Nanobody mutations at a loop and helix site on a MarR-type protein

A surface that mixes charged side chains, nonpolar rings and exposed backbone poses a chemical problem: a binder has to cover the greasy parts without leaving buried polar groups unpaired. The site studied here was such a surface, a short loop and nearby helices on an HTH marR-type domain-containing protein from Halomonadaceae. The binder was a 126-residue nanobody (VHH).

Target sequence: MKRQILDTLGELSFVSRGRLQEMARREGMTLQPFQQRVLSFVGRFPDQKQQQLMQQFGRDKGQVARAFKALEQQGLIRRCGRSTPKRIVQAEMTPEGEAYFQRLEQVRLTLAEAALEGFSEQEAHQLEAFLRRIIHNVGRTEETPSGQEPRE

Starting nanobody: QVQLVESGGGLVQAGDSLRLSCAASGRTFKLFQMGWFRQALGKEREFVAVISSNGDNTYYTDSVKGRFTISRDNAKNTVYLQMNSLKPEDTAVYYCARAEYRLPDLNSGESYFGYWGQGTQVTVSS

The predicted pose of the binder on its target:
């Protein structure tokens, strides 16, 4: 049962990302999937720096840096040059980036409402609590390097 | 660093009004939803009110609708709770809270709020 739960969560993640991309394309959104994920993260966590972003995505600095550059070149983010010791410590959303972020988050909300259709409030609250417990337990495994890390 | 400091609590009589204020630090205050929660002695902390980042949308728990008003001033990095027609059951420590991350839709769940003030006591005598 425990392995099957983690396998099911992986399948859910894959299916949900595919559906999100399909819905976003119907809305005229054209960012590549990883660029879109990076934009969403910048929009959700405007206080976080590029280094924290790399921790979240598990990708090397080159991939994240290229995504930042692509977003900047498309006018969706700009660099905040006031932070030290690194001059490019935070990215800020442009008005165009903010509009894209809002549209994408609305698509995510629509997907979430469809995914949880038929769930009671009690069931939804319980599911969220269970998922947070799993996330917490996985985090402890990363702090104890005796185990093999799960693949995405 | 996100810091939230509540003020305006005190001892009042039933039927009185109070206005709570919450001063927030940081230039990103205007980007996040803000909420008020309260905790009566011996009870779990409960949701009171939430306001969107731009102030246009609000949501309240049923027991305070029509009596309490949440508002914000993004220029002053401040969120307010106007409490009218206070009742003894409103007695609690009131907490200001900021959302952990940005969402376009209002969320009243305690787990959505990642930053909390130390609270201010409101006591309503009969």
């Amino acid at each position: 049962m425990k392995r099957q739960i983690l396998d099911t969560l992986g399948e859910l993640s894959f299916v949900s990302r595919g559906r999100l991309q399909e819905m976003a394309r119907r809305e005229g959104m054209t960012l590549q999937p990883f660029q879109q994920r990076v934009l969403s993260f910048v929009g959700r966590f405007p206080d976080q720096k590029q280094q924290q972003l790399m921790q979240q995505f598990g990708r090397d600095k080159g991939q994240v840096a290229r995504a930042f550059k692509a977003l900047e070149q498309q006018g969706l983010i700009r660099r905040c040059g006031r932070s030290t010791p690194k001059r490019i410590v935070q990215a800020e959303m442009t008005p165009e980036g903010e509009a894209y972020f809002q549209r994408l988050e609305q698509v995510r909300l629509t997907l979430a409402e469809a995914a949880l259709e038929g769930f009671s409030e009690q069931e939804a609250h319980q599911l969220e609590a269970f998922l947070r417990r799993i996330i917490h337990n996985v985090g402890r495994t990363e702090e104890t390097p005796s185990g093999q890390e799960p693949r995405e | 660093q996100v810091q939230l400091v509540e003020s305006g609590g005190g001892l009042v009589q039933a039927g009185d009004s109070l206005r709570l204020s919450c001063a927030a630090s940081g230039r990103t205050f205007k980007l996040f939803q803000m909420g008020w929660f309260r905790q009566a002695l011996g009870k779990e902390r409960e949701f009171v009110a939430v306001i969107s980042s731009n102030g246009d949308n609000t949501y309240y728990t049923d027991s305070v609708k029509g009596r309490f008003t949440i508002s914000r001033d993004n220029a002053k990095n401040t969120v307010y709770l106007q409490m009218n027609s206070l009742k003894p059951e409103d007695t609690a420590v009131y907490y200001c809270a900021r959302a952990e991350y940005r969402l376009p839709d209002l969320n009243s769940g305690e787990s959505y709020f990642g930053y909390w003030g130390q609270g201010t006591q409101v006591t309503v005598s009969s």

Nothing was measured in the lab; every structure and every effect was a computed prediction. Residues were numbered sequentially along each chain, without an antibody numbering scheme. All mutations were in the nanobody, and each mutant was made from and compared with the reference, the best design up to that point.

In the starting model, the nanobody's CDR1 lay against target P46 and D47, while its CDR3 reached from the same loop to the helix carrying target E98, E105 and L109.

1. Y101→E replaced a CDR3 tyrosine that rested against target R44 and F45. The predicted consequence was greatly weakened binding. The mutant could not be placed reliably on the target. Glutamate might in principle pair with R44, but that apparently did not make up for losing a ring able to lie against both an arginine and a phenylalanine.

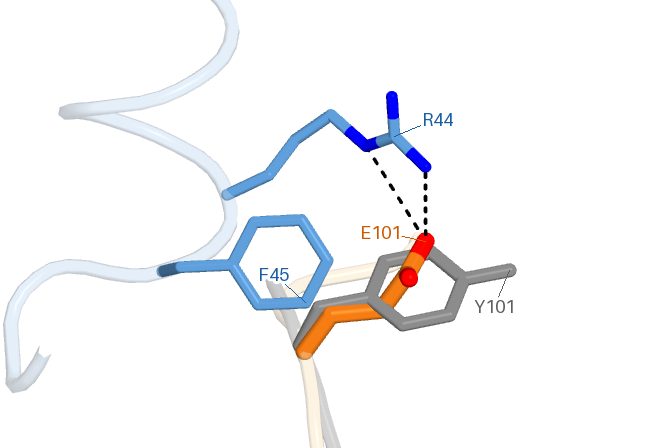
Y101→E beside target R44 and F45, with the old side chain in gray, the new one in orange and target residues in blue. Here and below, any dashes link polar atoms that lie close in one sampled model; the text goes by what most predictions agree on, which may be fewer bonds.

2. L31→I moved the branch point of a CDR1 side chain that touched target P46. After this mutation, the modelled affinity was much lower. I31 still met P46, and binder E100 gained a salt bridge to target K49. However, binder T28 lost its hydrogen bond to target D47, and binder R102 no longer packed against target R44. Branching closer to the backbone may have disturbed how both loops sat.

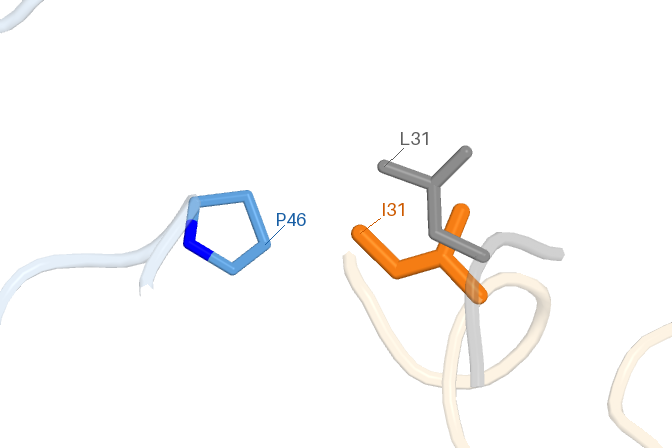
L31→I beside target P46.

3. F32→E put an acid in place of a CDR1 ring that also lay on target P46. The prediction classed this mutant as strongly affinity-reducing. No dependable bound arrangement emerged. Proline offers a nonpolar face that suits an aromatic partner, and a carboxylate was probably costly to bury there, especially near the acidic target D47.

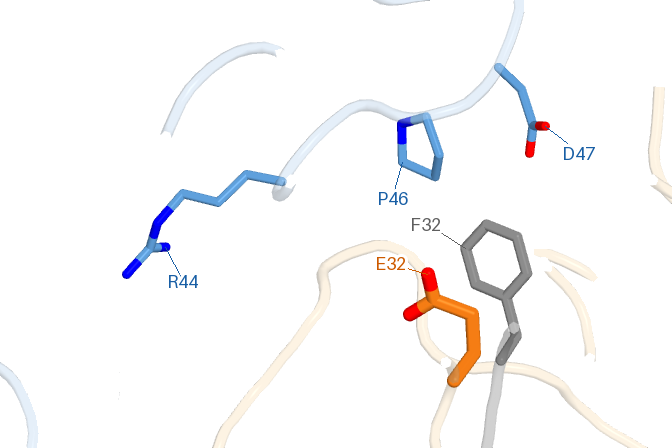
F32→E with target R44, P46 and D47.

4. L103→Y enlarged a CDR3 residue that only grazed target R44 and E105. Predicted affinity for this variant went down. The tyrosine found no lasting contact with the target, so its extra bulk seemed to add nothing, although such slight contacts did not fully explain the loss.

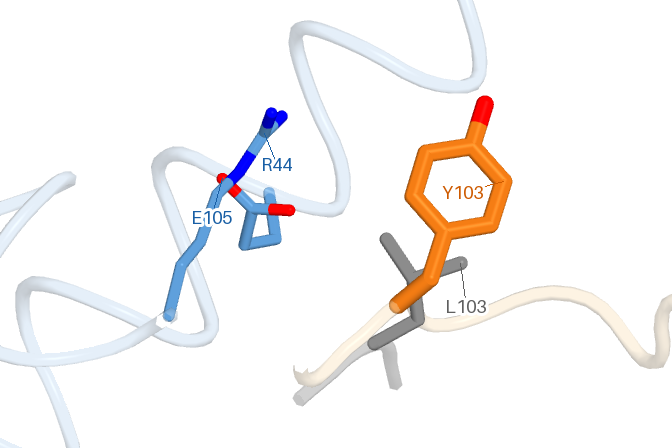
L103→Y with target R44 and E105.

5. R102→I changed a CDR3 arginine that hydrogen-bonded to the backbone of target G43, lay along R44 and P46, and formed a salt bridge with E98. Its own backbone also hydrogen-bonded to that of target R44. The variant was annotated as sharply lowering predicted affinity. It had no convincing docked position, probably because a short hydrocarbon branch could supply neither the reach nor the polar bonds of the arginine side chain.

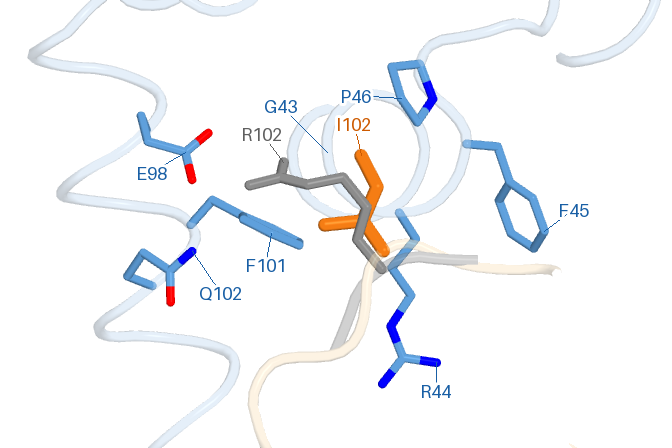
R102→I laid onto the reference pose, with target residues including G43, R44, P46 and E98.

6. R27→F exchanged a positive charge for an aromatic ring at a CDR1 position with no persistent target contact. The computed consequence was much weaker binding, and the placement of the nanobody became uncertain. Direct contacts did not explain this. The arginine may have supported the shape of CDR1 or contributed a longer-range attraction.

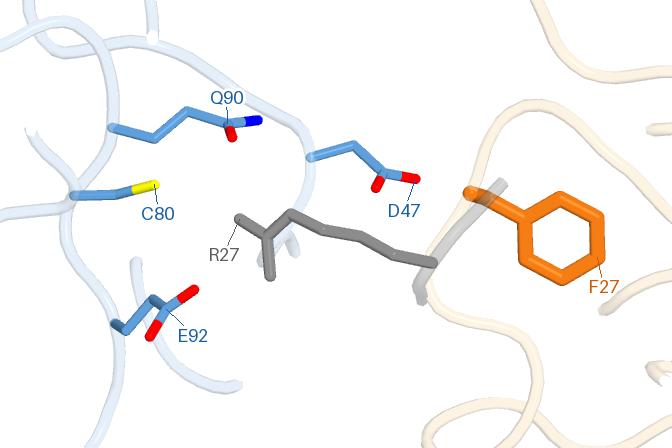
R27→F laid onto the reference pose, with target D47, C80, Q90 and E92.

7. L103→E introduced a charge where the CDR3 leucine brushed target R44 and E105. After the mutation, expected affinity was lower. The glutamate made no stable contact, even with R44. Since tyrosine had also done worse here, leucine may have helped through its fit within CDR3 as much as through its light touch on the target.

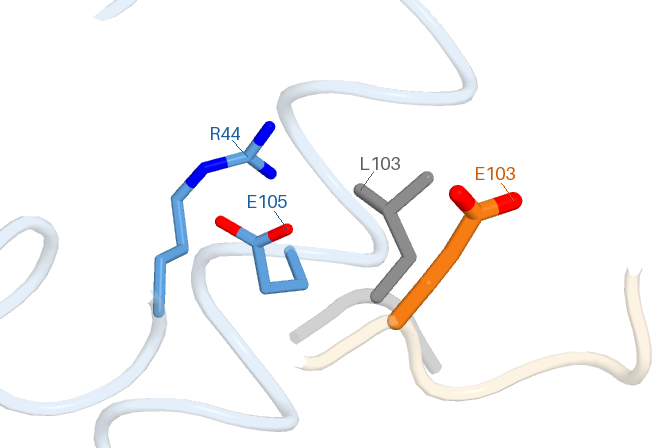
L103→E with target R44 and E105.

8. F32→I kept a nonpolar residue at the CDR1 contact with target P46 but removed the ring. This mutant was classed as affinity-reducing in the prediction. I32 still touched P46, but the nanobody shifted: its T28 came against P46, while its P104 and D105 lost their contacts with target E105 and L109, respectively. The penalty was milder than with glutamate, suggesting that nonpolar character did part of the job and the ring's shape helped set the binding angle.

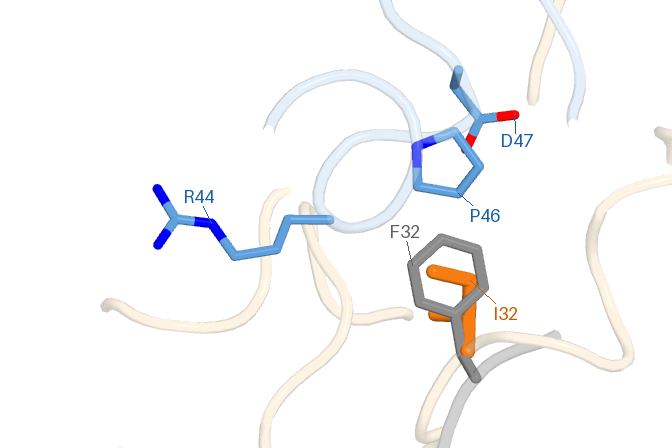
F32→I with target R44, P46 and D47.

9. G109→F added a large side chain at a CDR3 glycine that had no regular contact with the target. Predicted affinity went up. The new ring settled against target A124, H125 and E128, on a helical stretch beyond the original footprint. Covering this surface probably outweighed the accompanying loss of the hydrogen bond between binder T28 and target D47. The mutant became the reference, and G109→F was carried forward.

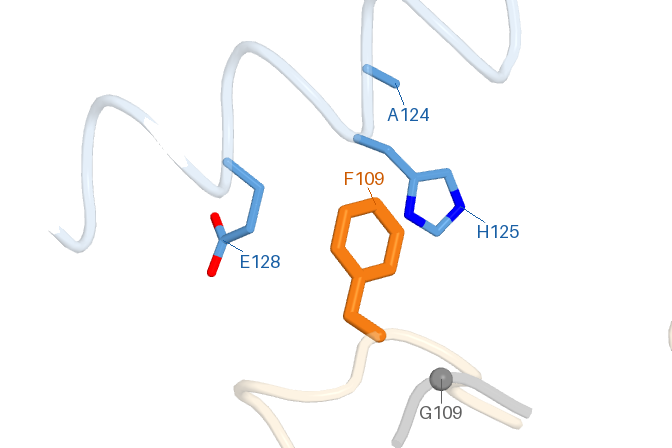
G109→F with target A124, H125 and E128.

10. Y101→E was made in the new reference, where the tyrosine still lay against target R44 and F45. The prediction marked this variant as strongly affinity-lowering. Once more there was no reliable complex, which suggested that the patch covered by binder F109 could not stand in for the tyrosine's packing.

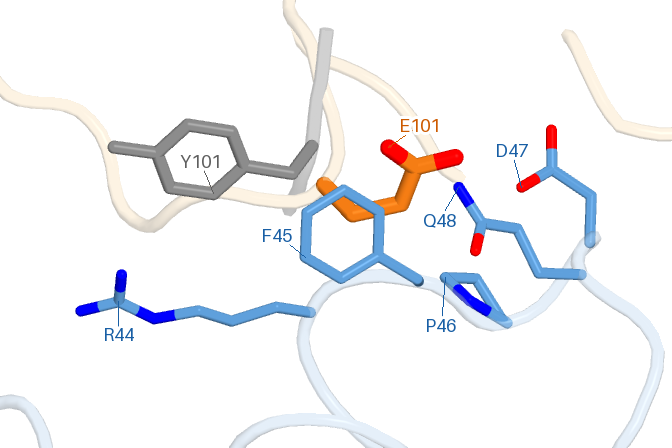
Y101→E laid onto the reference pose, with target R44, F45, P46, D47 and Q48.

11. Y101→L offered an aliphatic side chain to the same target residues, R44 and F45. The modelled consequence was a large loss of binding strength, with no well-defined bound position. Because an uncharged replacement also fared badly, glutamate's charge was unlikely to be the whole explanation at this position. Tyrosine's flat ring, its length or its hydroxyl probably mattered.

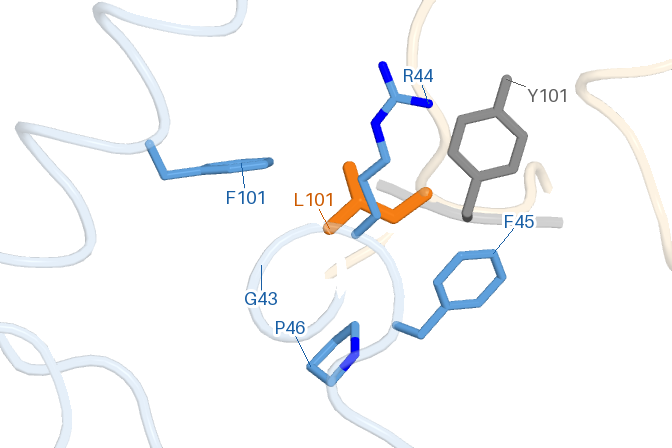
Y101→L laid onto the reference pose, with target residues including R44, F45 and P46.

12. R102→V shortened the arginine that, in this reference, touched target F101 as well as G43, R44, P46 and E98. After the mutation, computed affinity was far lower. No trustworthy pose was found. Like isoleucine, valine could not form the salt bridge to E98, and it probably left much of the arginine's space empty.

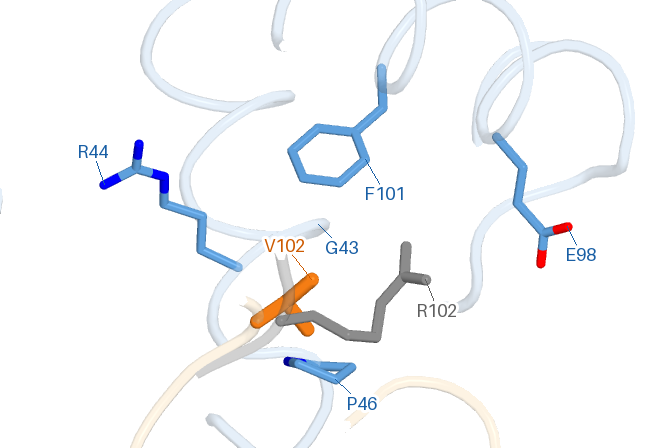
R102→V with target G43, R44, P46, E98 and F101.

13. E100→L replaced a CDR3 acid that only skimmed target F45. The mutant's predicted classification was affinity-reducing. Leucine touched F45 just as lightly, so the added nonpolar surface brought no evident packing. The contacts left the decline unexplained, though glutamate may have been better suited to a position open to water.

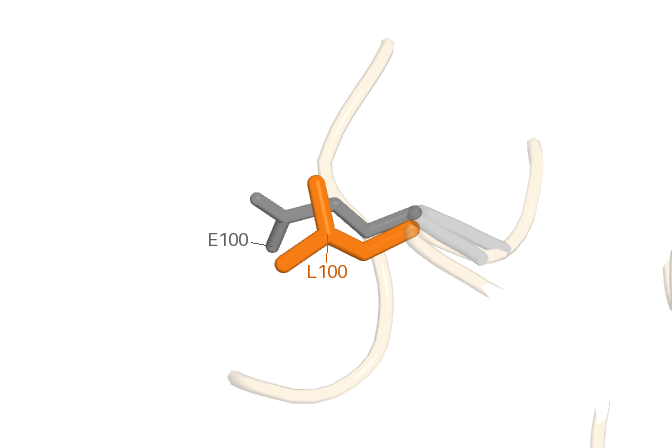
E100→L, with no target residue close enough to be drawn.

14. R102→K retained the positive charge of the residue linking target E98 with the backbone at G43 and R44. Predicted affinity fell steeply, and the mutant could not be docked with confidence. Taken with the isoleucine and valine results, this suggested that charge alone was insufficient. Arginine's longer side chain ends in a flat guanidinium group that can pack and donate hydrogen bonds in several directions, a geometry that lysine cannot reproduce.

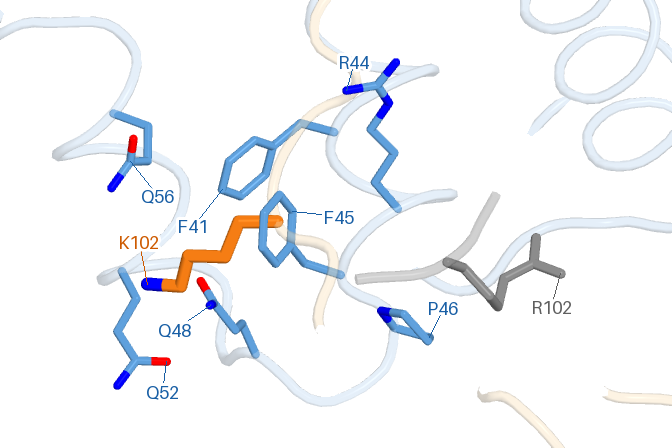
R102→K laid onto the reference pose, with target residues including F41, R44, F45 and P46.

15. P104→F replaced a CDR3 proline seated against Q102 and E105 on a target helix. The variant was annotated as greatly lowering expected affinity. Its position on the target was unresolved. Proline restricts the backbone and takes up little room, so phenylalanine may have loosened CDR3, crowded the helix, or both.

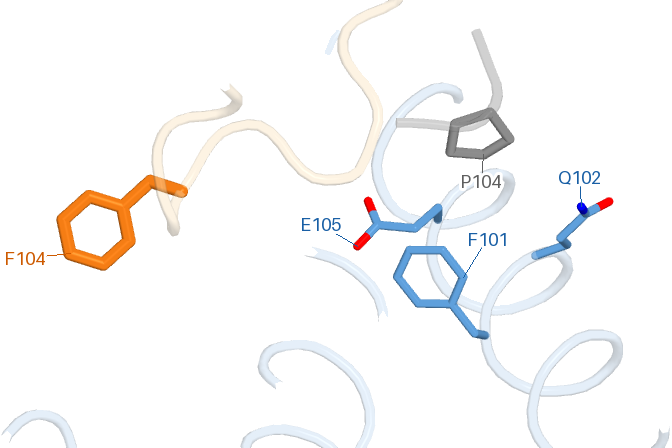
P104→F laid onto the reference pose, with target F101, Q102 and E105.

16. K30→S put a small polar residue in place of a CDR1 lysine that had no sustained contact with the target. The predicted consequence was strengthened binding. Serine had no such contact either, so the interface offered no direct explanation. An effect on CDR1 conformation or local charge was possible. This mutant became the reference, carrying K30→S forward alongside G109→F.

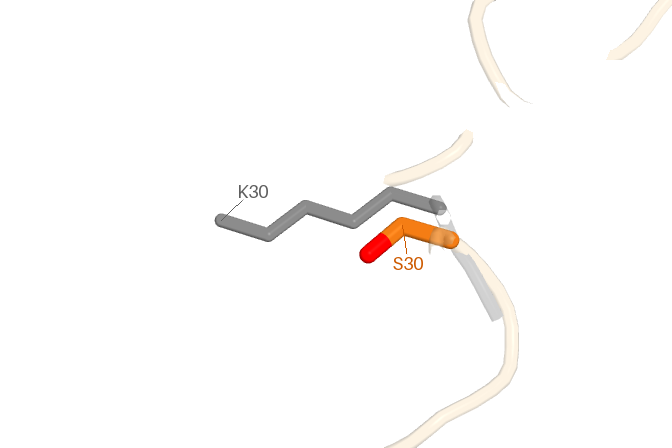
K30→S, with no target residue close enough to be drawn.

17. L31→W placed a bulky indole where the CDR1 leucine met target P46. After this mutation, modelled affinity was lower. Tryptophan still lay against P46, as isoleucine had, so simply keeping that contact was not enough. Leucine's particular size and shape probably fitted better than either replacement.

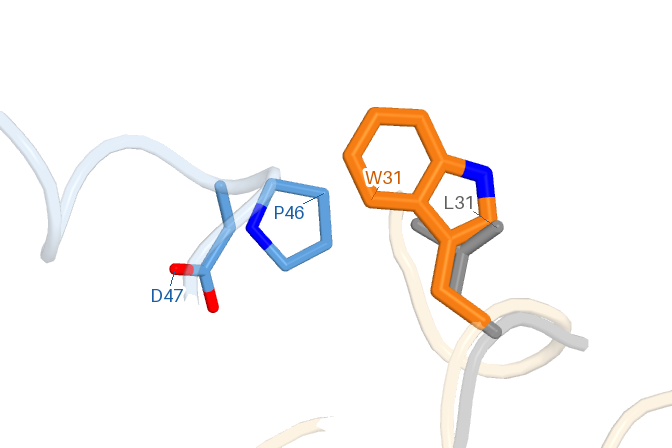
L31→W with target P46 and D47.

The best design overall was K30→S + G109→F. It was predicted to bind far better than the starting nanobody, and its interface was modelled with confidence.

Final nanobody: QVQLVESGGGLVQAGDSLRLSCAASGRTFSLFQMGWFRQALGKEREFVAVISSNGDNTYYTDSVKGRFTISRDNAKNTVYLQMNSLKPEDTAVYYCARAEYRLPDLNSFESYFGYWGQGTQVTVSS

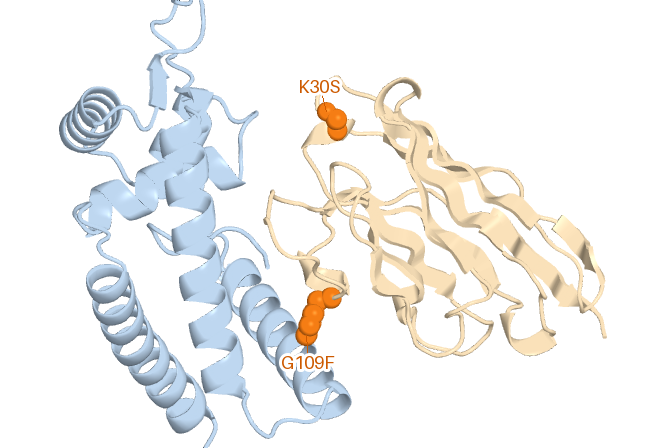
The final complex, with the target in pale blue, the nanobody in pale orange and the side chains changed by K30→S + G109→F as orange spheres.

For this target, the predictions favored a binder centered on the stretch from target G43 to D47. Binder position 102 called for arginine, which bonded to the target backbone, packed against R44, P46 and F101, and paired with E98. Tyrosine was preferred at binder position 101, against target R44 and F45. In CDR1, leucine at 31 and phenylalanine at 32 covered target P46, with binder T28 and F32 also resting on target D47.

On the helices, the models favored the compact proline at binder position 104 against target F101, Q102 and E105, with binder D105 beside target L109. Phenylalanine at binder position 109 extended the interface to target A124, H125 and E128. In the final model, binder S111 also hydrogen-bonded to target E128 and touched R132, although its contribution was never tested separately.

The predictions argued against acids at the binder's aromatic positions 32 and 101, against extra bulk at 104, and against assuming that leucine to isoleucine or arginine to lysine would be harmless. Positions with little or no target contact mattered too: the models preferred serine to lysine at binder position 30, and favored keeping R27, E100 and L103 over the replacements tried.